A nanobody against a Bacillaceae PH domain-containing protein

The target was a PH domain-containing protein from Bacillaceae, possibly one domain of it: MQVTTQQIKQMLKEDEQLLATRRCSLLTYIFTFTPRPGVLAATTERLMFVGDYLIQPGELVETYDYTTIQKFRLKRGLFYPRFSLKVKGDQVQFKYLSDSQPQAFIELVNAQRKHVR

The starting nanobody, numbered sequentially like the target: QVQLQESGGGLVQAGGSLRLSCAASERLSSFAGMGWFRQGPGKEREFAAAILMDVRYTYYADSVKGRFTISRDNDKNTVYLQMNSLKPDDTAVYYCAAQKKRPSGSRFFLGGFNYWGQGTQVTVSS

In silico complex, binder last:
């Protein structure tokens, strides 16, 4: 079942606001043979990925405080474009199939990183 | 080394209530999530409930929804399982479990519980 924007909003802290979302698939070394579809969400405090689910939301949730993000950029040159996230000691990639303005999402997230320091 | 200590188990009549506690040896903010599993007589261990530490979300197995409530007390490094309307089928050893955060971020995955307590027995008599 696909996670919805309303479900993601319900997961946020009281003063936290959802700014933008992108549907994508999480690619990690743990899930390299079975990419995990879901939503990458930019909030006023963090970047978070919420996976699609079998029974209910919350089966897979990853969060990255903006202060822990070293780089967030687009990568191309393979068969599919990706959001690439560099955090301390890790690199996380999110495959997307159709997104007419992927750079706008990058710019929004990186602007938020500057606002929180 | 993470240590988890369950308490609050015991014998209770059907329809009664118990509250289980799981005290962690670290602050709860060091975990991506904590939860409870149970193993009844002759059964495989099954998931009961989880609480995610970095988002406002609790996850319940269908068999316990509406009767069990998971909660936490950050000051005491403790997670609770409030069990109401207990049934004989709830008789089991209840295990506390946790997933620790990575230094780079918080990942919660329902299949990713790596730390376990010793268990506490709950027996529900008719």

Every structure and outcome here was computed, and no affinity was measured.

We begin with Y59I, in the binder's CDR2. The tyrosine lay against Q56 and E59 in a target loop and hydrogen-bonded to E59. The Y59I variant was predicted to gain affinity, and it became the best design so far. Isoleucine gave up the hydrogen bond and settled against Q56 and G58, so a compact nonpolar fit to this loop may have mattered more than a polar link.

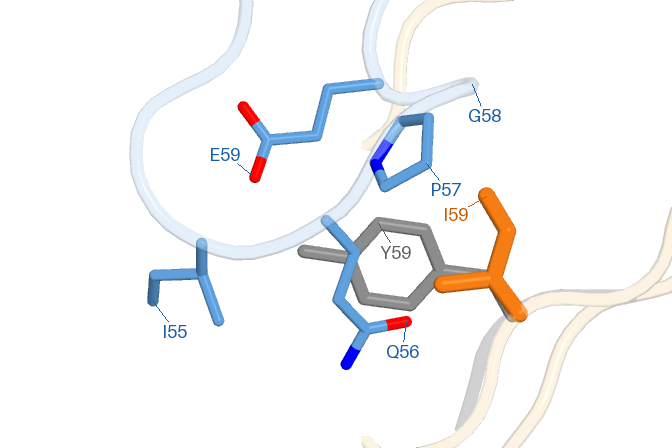
Y59I beside target Q56, G58 and E59, with the old side chain gray, the new one orange and target residues blue. Each close-up shows one of several predicted models, with close polar atoms joined by dashes; a bond that most other predictions lack is treated as absent in the text.

Round two tried S106F in CDR3, where the serine's backbone hydrogen-bonded to that of T63 in a target strand. When S106F was applied, modelled binding weakened sharply, and it was dropped. The backbone bond survived and the ring reached target V61, E62 and T63, but the binder's V55 lost target V61 and its S104 lost target V87. Bulk near V61 probably disturbed the neighbors.

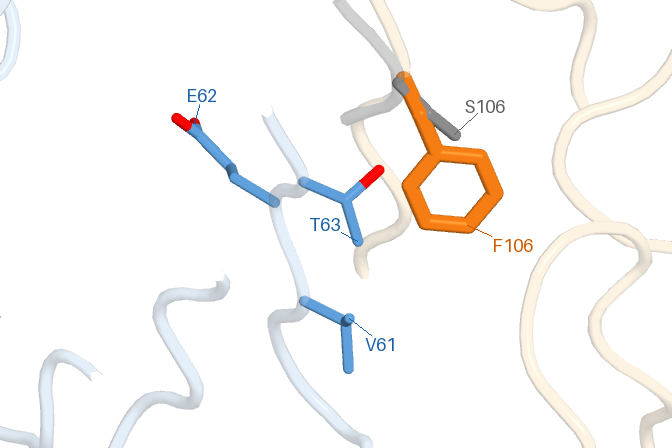
S106F with target V61, E62 and T63.

Next came D54Y in CDR2. The aspartate hydrogen-bonded through its backbone to the target's R46. Placed in the best design so far, D54Y left predicted binding about where it was, and was not kept. Tyrosine made the same bond and added nothing, which suggests that the side chain mattered little here.

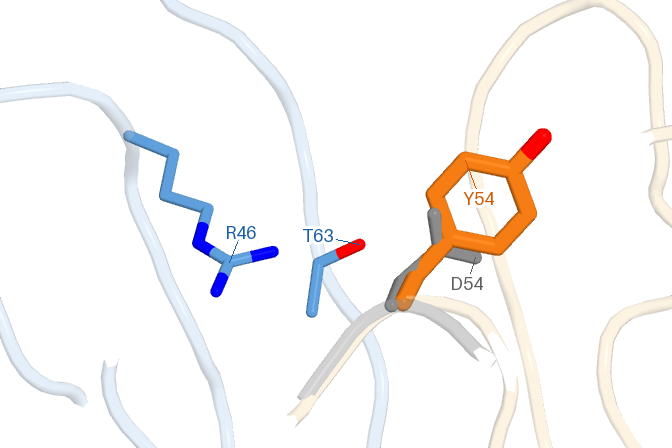
D54Y with target R46 and T63.

Round four made I59R, replacing the isoleucine that rested on target Q56 and G58. Under I59R, computed affinity moved downward, so isoleucine stayed. Arginine formed a salt bridge with target E59 but left both earlier contacts behind. Again, a close fit to the loop seemed worth more than reaching that glutamate.

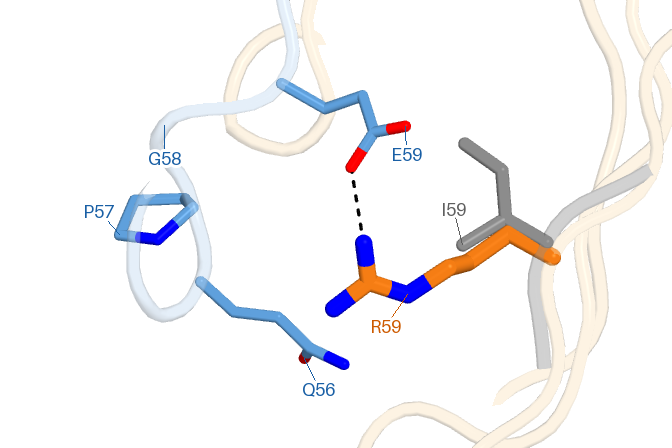
I59R with the target loop from Q56 to E59.

Then came R107G in CDR3, where the arginine lay along the target's E62 and formed a salt bridge with it. The R107G variant was expected to keep about the same affinity, and was not adopted. Glycine only grazed target V61 and E62. Meanwhile, the binder's R102 traded its salt bridge with target D90 for contact with target I30, and the binder's S104 hydrogen-bonded to D90. Those shifts may have compensated, or the E62 bridge may have contributed little.

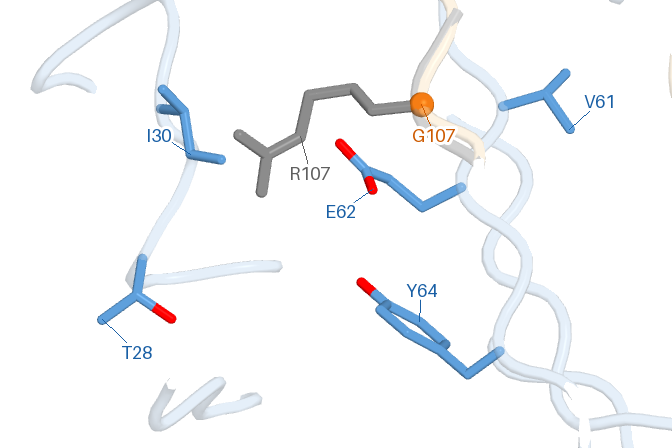
R107G with target I30, V61 and E62.

Round six tried F108L, also in CDR3. The phenylalanine paired backbone to backbone with target V61. With F108L applied, predicted binding weakened greatly, and phenylalanine was retained. Leucine kept the backbone bond, yet the binder's V55 again lost target V61. The ring may have braced the binder's loops, although the contacts do not fully explain so large a loss.

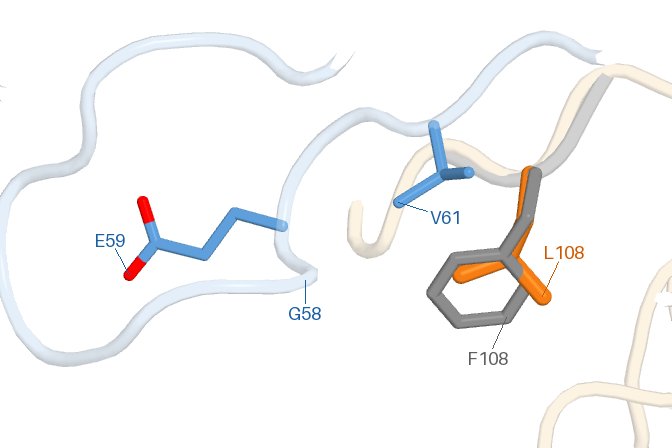
F108L with target G58, E59 and V61.

That brings us to V55H in CDR2. The valine touched the target's M11, in a helix, and V61, in the strand. V55H shifted modelled binding unfavorably and was set aside. Histidine kept both contacts and even added target M48. All three partners are nonpolar, so a larger, polar ring was probably a poorer match than valine.

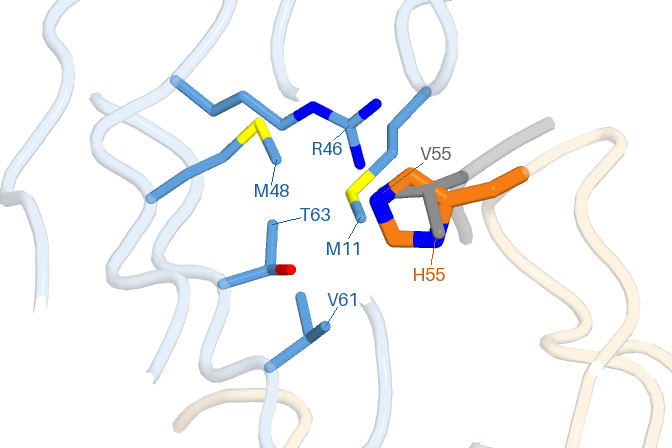
V55H with target M11, M48 and V61.

Round eight tested S106L, at the serine whose backbone paired with target T63. Under S106L, predicted affinity fell steeply, and serine stayed. Leucine preserved that pairing and added another hydrogen bond to T63. But like phenylalanine here, it pressed against target V61 while the binder's V55 lost that contact, which again pointed to crowding.

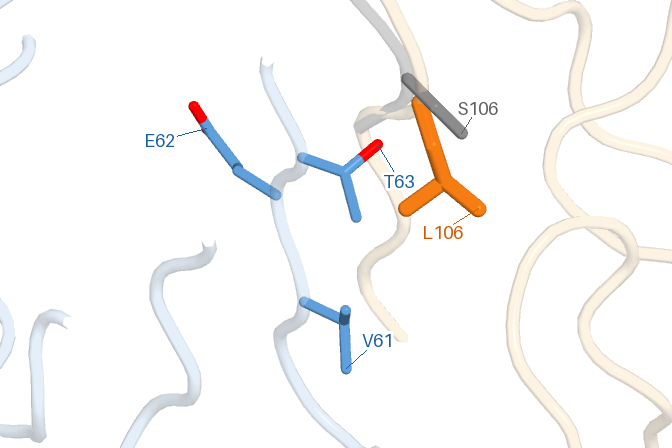
S106L with target V61, E62 and T63.

S106V followed, at the same serine opposite target T63. This variant was predicted to hold roughly the same affinity, and was not taken forward. Valine made only the backbone bond and left the binder's V55 undisturbed. Apparently a nonpolar side chain was acceptable if it stayed clear of target V61.

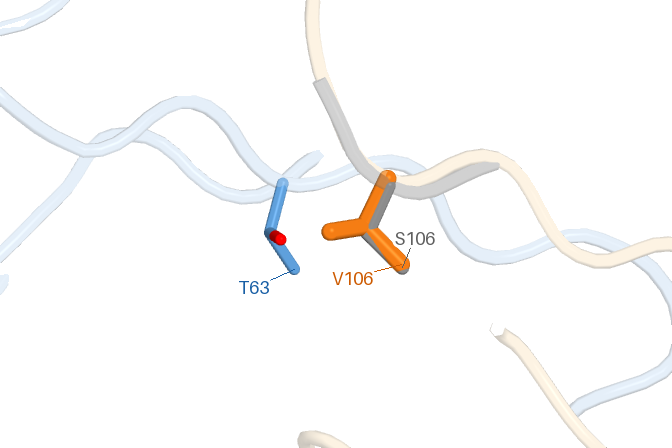
S106V with target T63.

Round ten combined Y57H/F109D. In CDR2, Y57 touched target M11, P57 and G58 and hydrogen-bonded to the backbone of P57. In CDR3, F109 lay against target F31 and L60. When the pair was applied, computed binding strengthened, giving a new best design so far. Histidine kept M11, P57 and the hydrogen bond, letting go of G58. Aspartate kept L60, lost F31 and formed a salt bridge with target R36. A smaller ring or the new charge pair could have helped, but this round could not separate them.

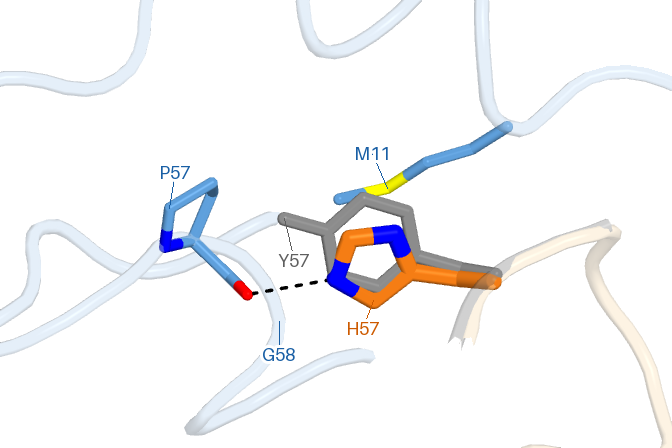
Y57H, from the pair Y57H/F109D, with target M11, P57 and G58.

Next was P103T, at a CDR3 proline that only brushed the target's K88. P103T left expected binding essentially where it was, and proline remained. Threonine made no lasting contact with the target, so this position probably sat at the margin of the interface.

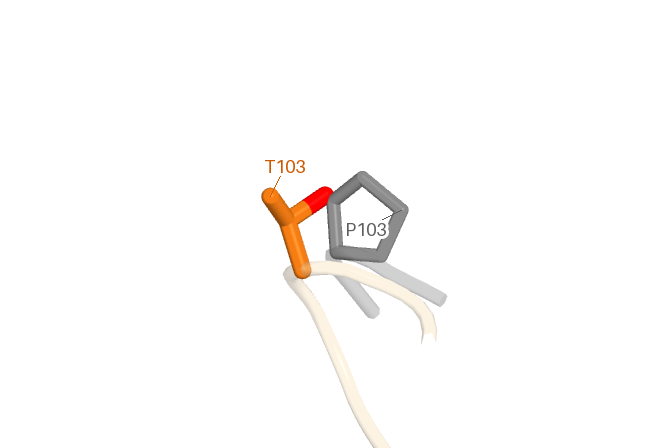
P103T, with no target residue near enough to be drawn.

Round twelve made D109F, replacing the aspartate that bridged to target R36 and touched L60. Under D109F, predicted affinity hardly moved, and aspartate was kept. Phenylalanine held on to L60 without the salt bridge. The bridge thus looked dispensable in this design, which suggests that Y57H supplied much of the gain in round ten.

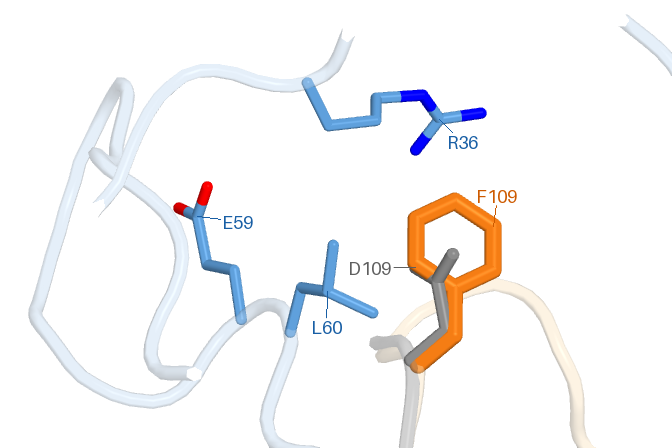
D109F with target R36, E59 and L60.

Then came S106K, once more at the serine backbone-bonded to target T63. The S106K variant was predicted to keep about the same affinity, and was not retained. Lysine preserved the backbone bond and reached target D65 for a salt bridge. Its flexible chain apparently avoided target V61, while the charge pair, perhaps exposed to water, brought no clear benefit.

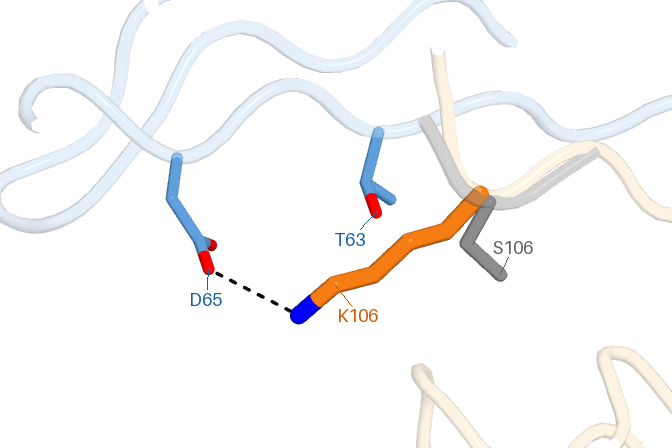
S106K with target T63 and D65.

Round fourteen tried G105F in CDR3, where the glycine had only a faint contact with target T63. When G105F was applied, modelled binding strengthened, and this became the best design so far. The ring nestled among target E62, Y64, V87, D90 and V92. It probably covered a partly nonpolar patch that glycine, with no side chain, had left vacant.

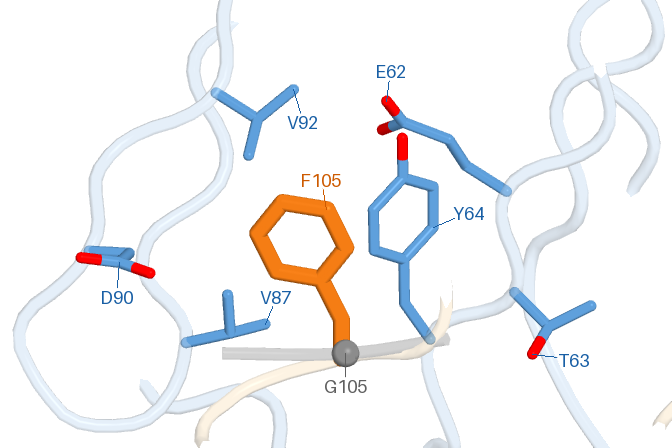
G105F with target E62, Y64, V87, D90 and V92.

F108I came next, at the phenylalanine whose backbone paired with target V61. It shifted predicted binding very unfavorably and was discarded. Isoleucine kept the backbone bond and touched V61 itself, but the binder's V55 lost V61 and its F105 lost target V92. With leucine and isoleucine both faring badly, the aromatic shape seemed to support the surrounding contacts in a way that greasiness alone could not.

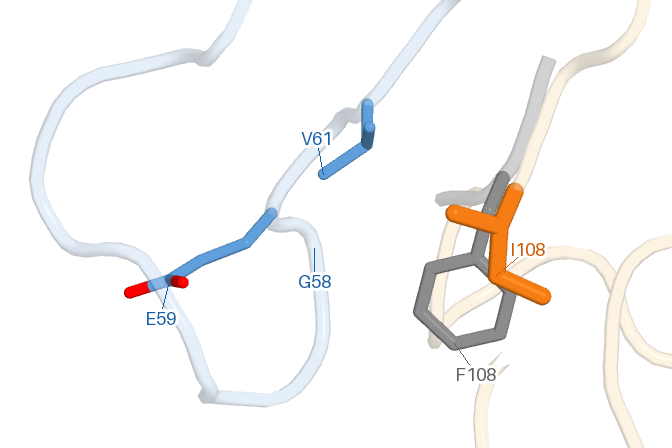
F108I with target G58, E59 and V61.

Round sixteen paired I59Y/D109F. The isoleucine rested on target Q56 and G58, and the aspartate bridged to target R36 and touched L60. Under this pair, computed affinity dropped a long way, and neither replacement was kept. Tyrosine retained Q56 and G58 and hydrogen-bonded to the backbone of target P57, while phenylalanine merely skimmed target E59, losing R36 and L60. Earlier rounds make tyrosine a suspect, since D109F alone had been neutral. But that was before G105F, so the loss cannot be pinned on either replacement.

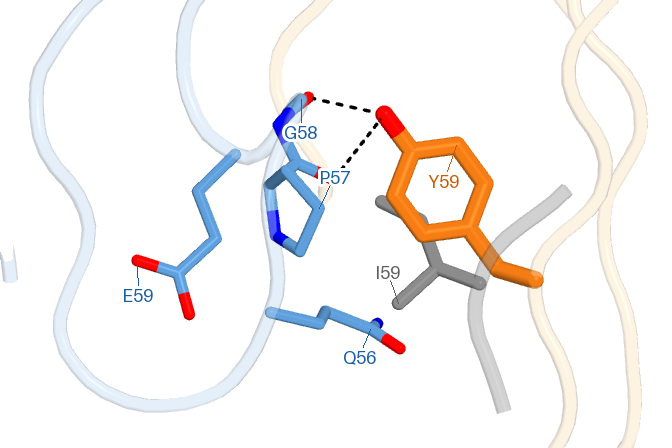
I59Y, from the pair I59Y/D109F, with the target loop from Q56 to E59.

The best design overall carried Y57H/Y59I/G105F/F109D. It was predicted to bind far better than the starting nanobody, with a confidently modelled interface.

Its sequence was: QVQLQESGGGLVQAGGSLRLSCAASERLSSFAGMGWFRQGPGKEREFAAAILMDVRHTIYADSVKGRFTISRDNDKNTVYLQMNSLKPDDTAVYYCAAQKKRPSFSRFDLGGFNYWGQGTQVTVSS

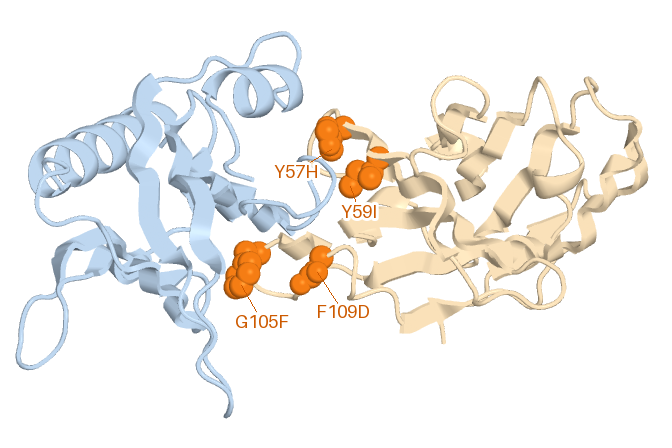
The final complex, with the target pale blue, the binder pale orange and side chains that differ from the start as orange spheres.

So what does this target want? The predictions favor a CDR3 that runs along target E59, V61 and T63, making backbone hydrogen bonds from binder positions 110, 108 and 106. They favor phenylalanine at binder 105, covering target Y64, V87 and V92, and phenylalanine again at 108. In CDR2, they favor a small nonpolar residue at 55, between target M11 and V61, and compact isoleucine at 59, against target Q56 and G58. Histidine at 57 probably helps, though it was never introduced alone. Binder positions 54, 103 and 107 tolerated the replacements tried, and aspartate remains the safer choice at 109.

The predictions argue against phenylalanine or leucine at binder 106, leucine or isoleucine at 108, histidine at 55, and arginine or tyrosine at 59. Above all, avoid pulling binder V55 away from target V61, a loss shared by every single replacement that sharply weakened predicted binding. And expect little from an extra salt bridge, since none clearly helped on its own.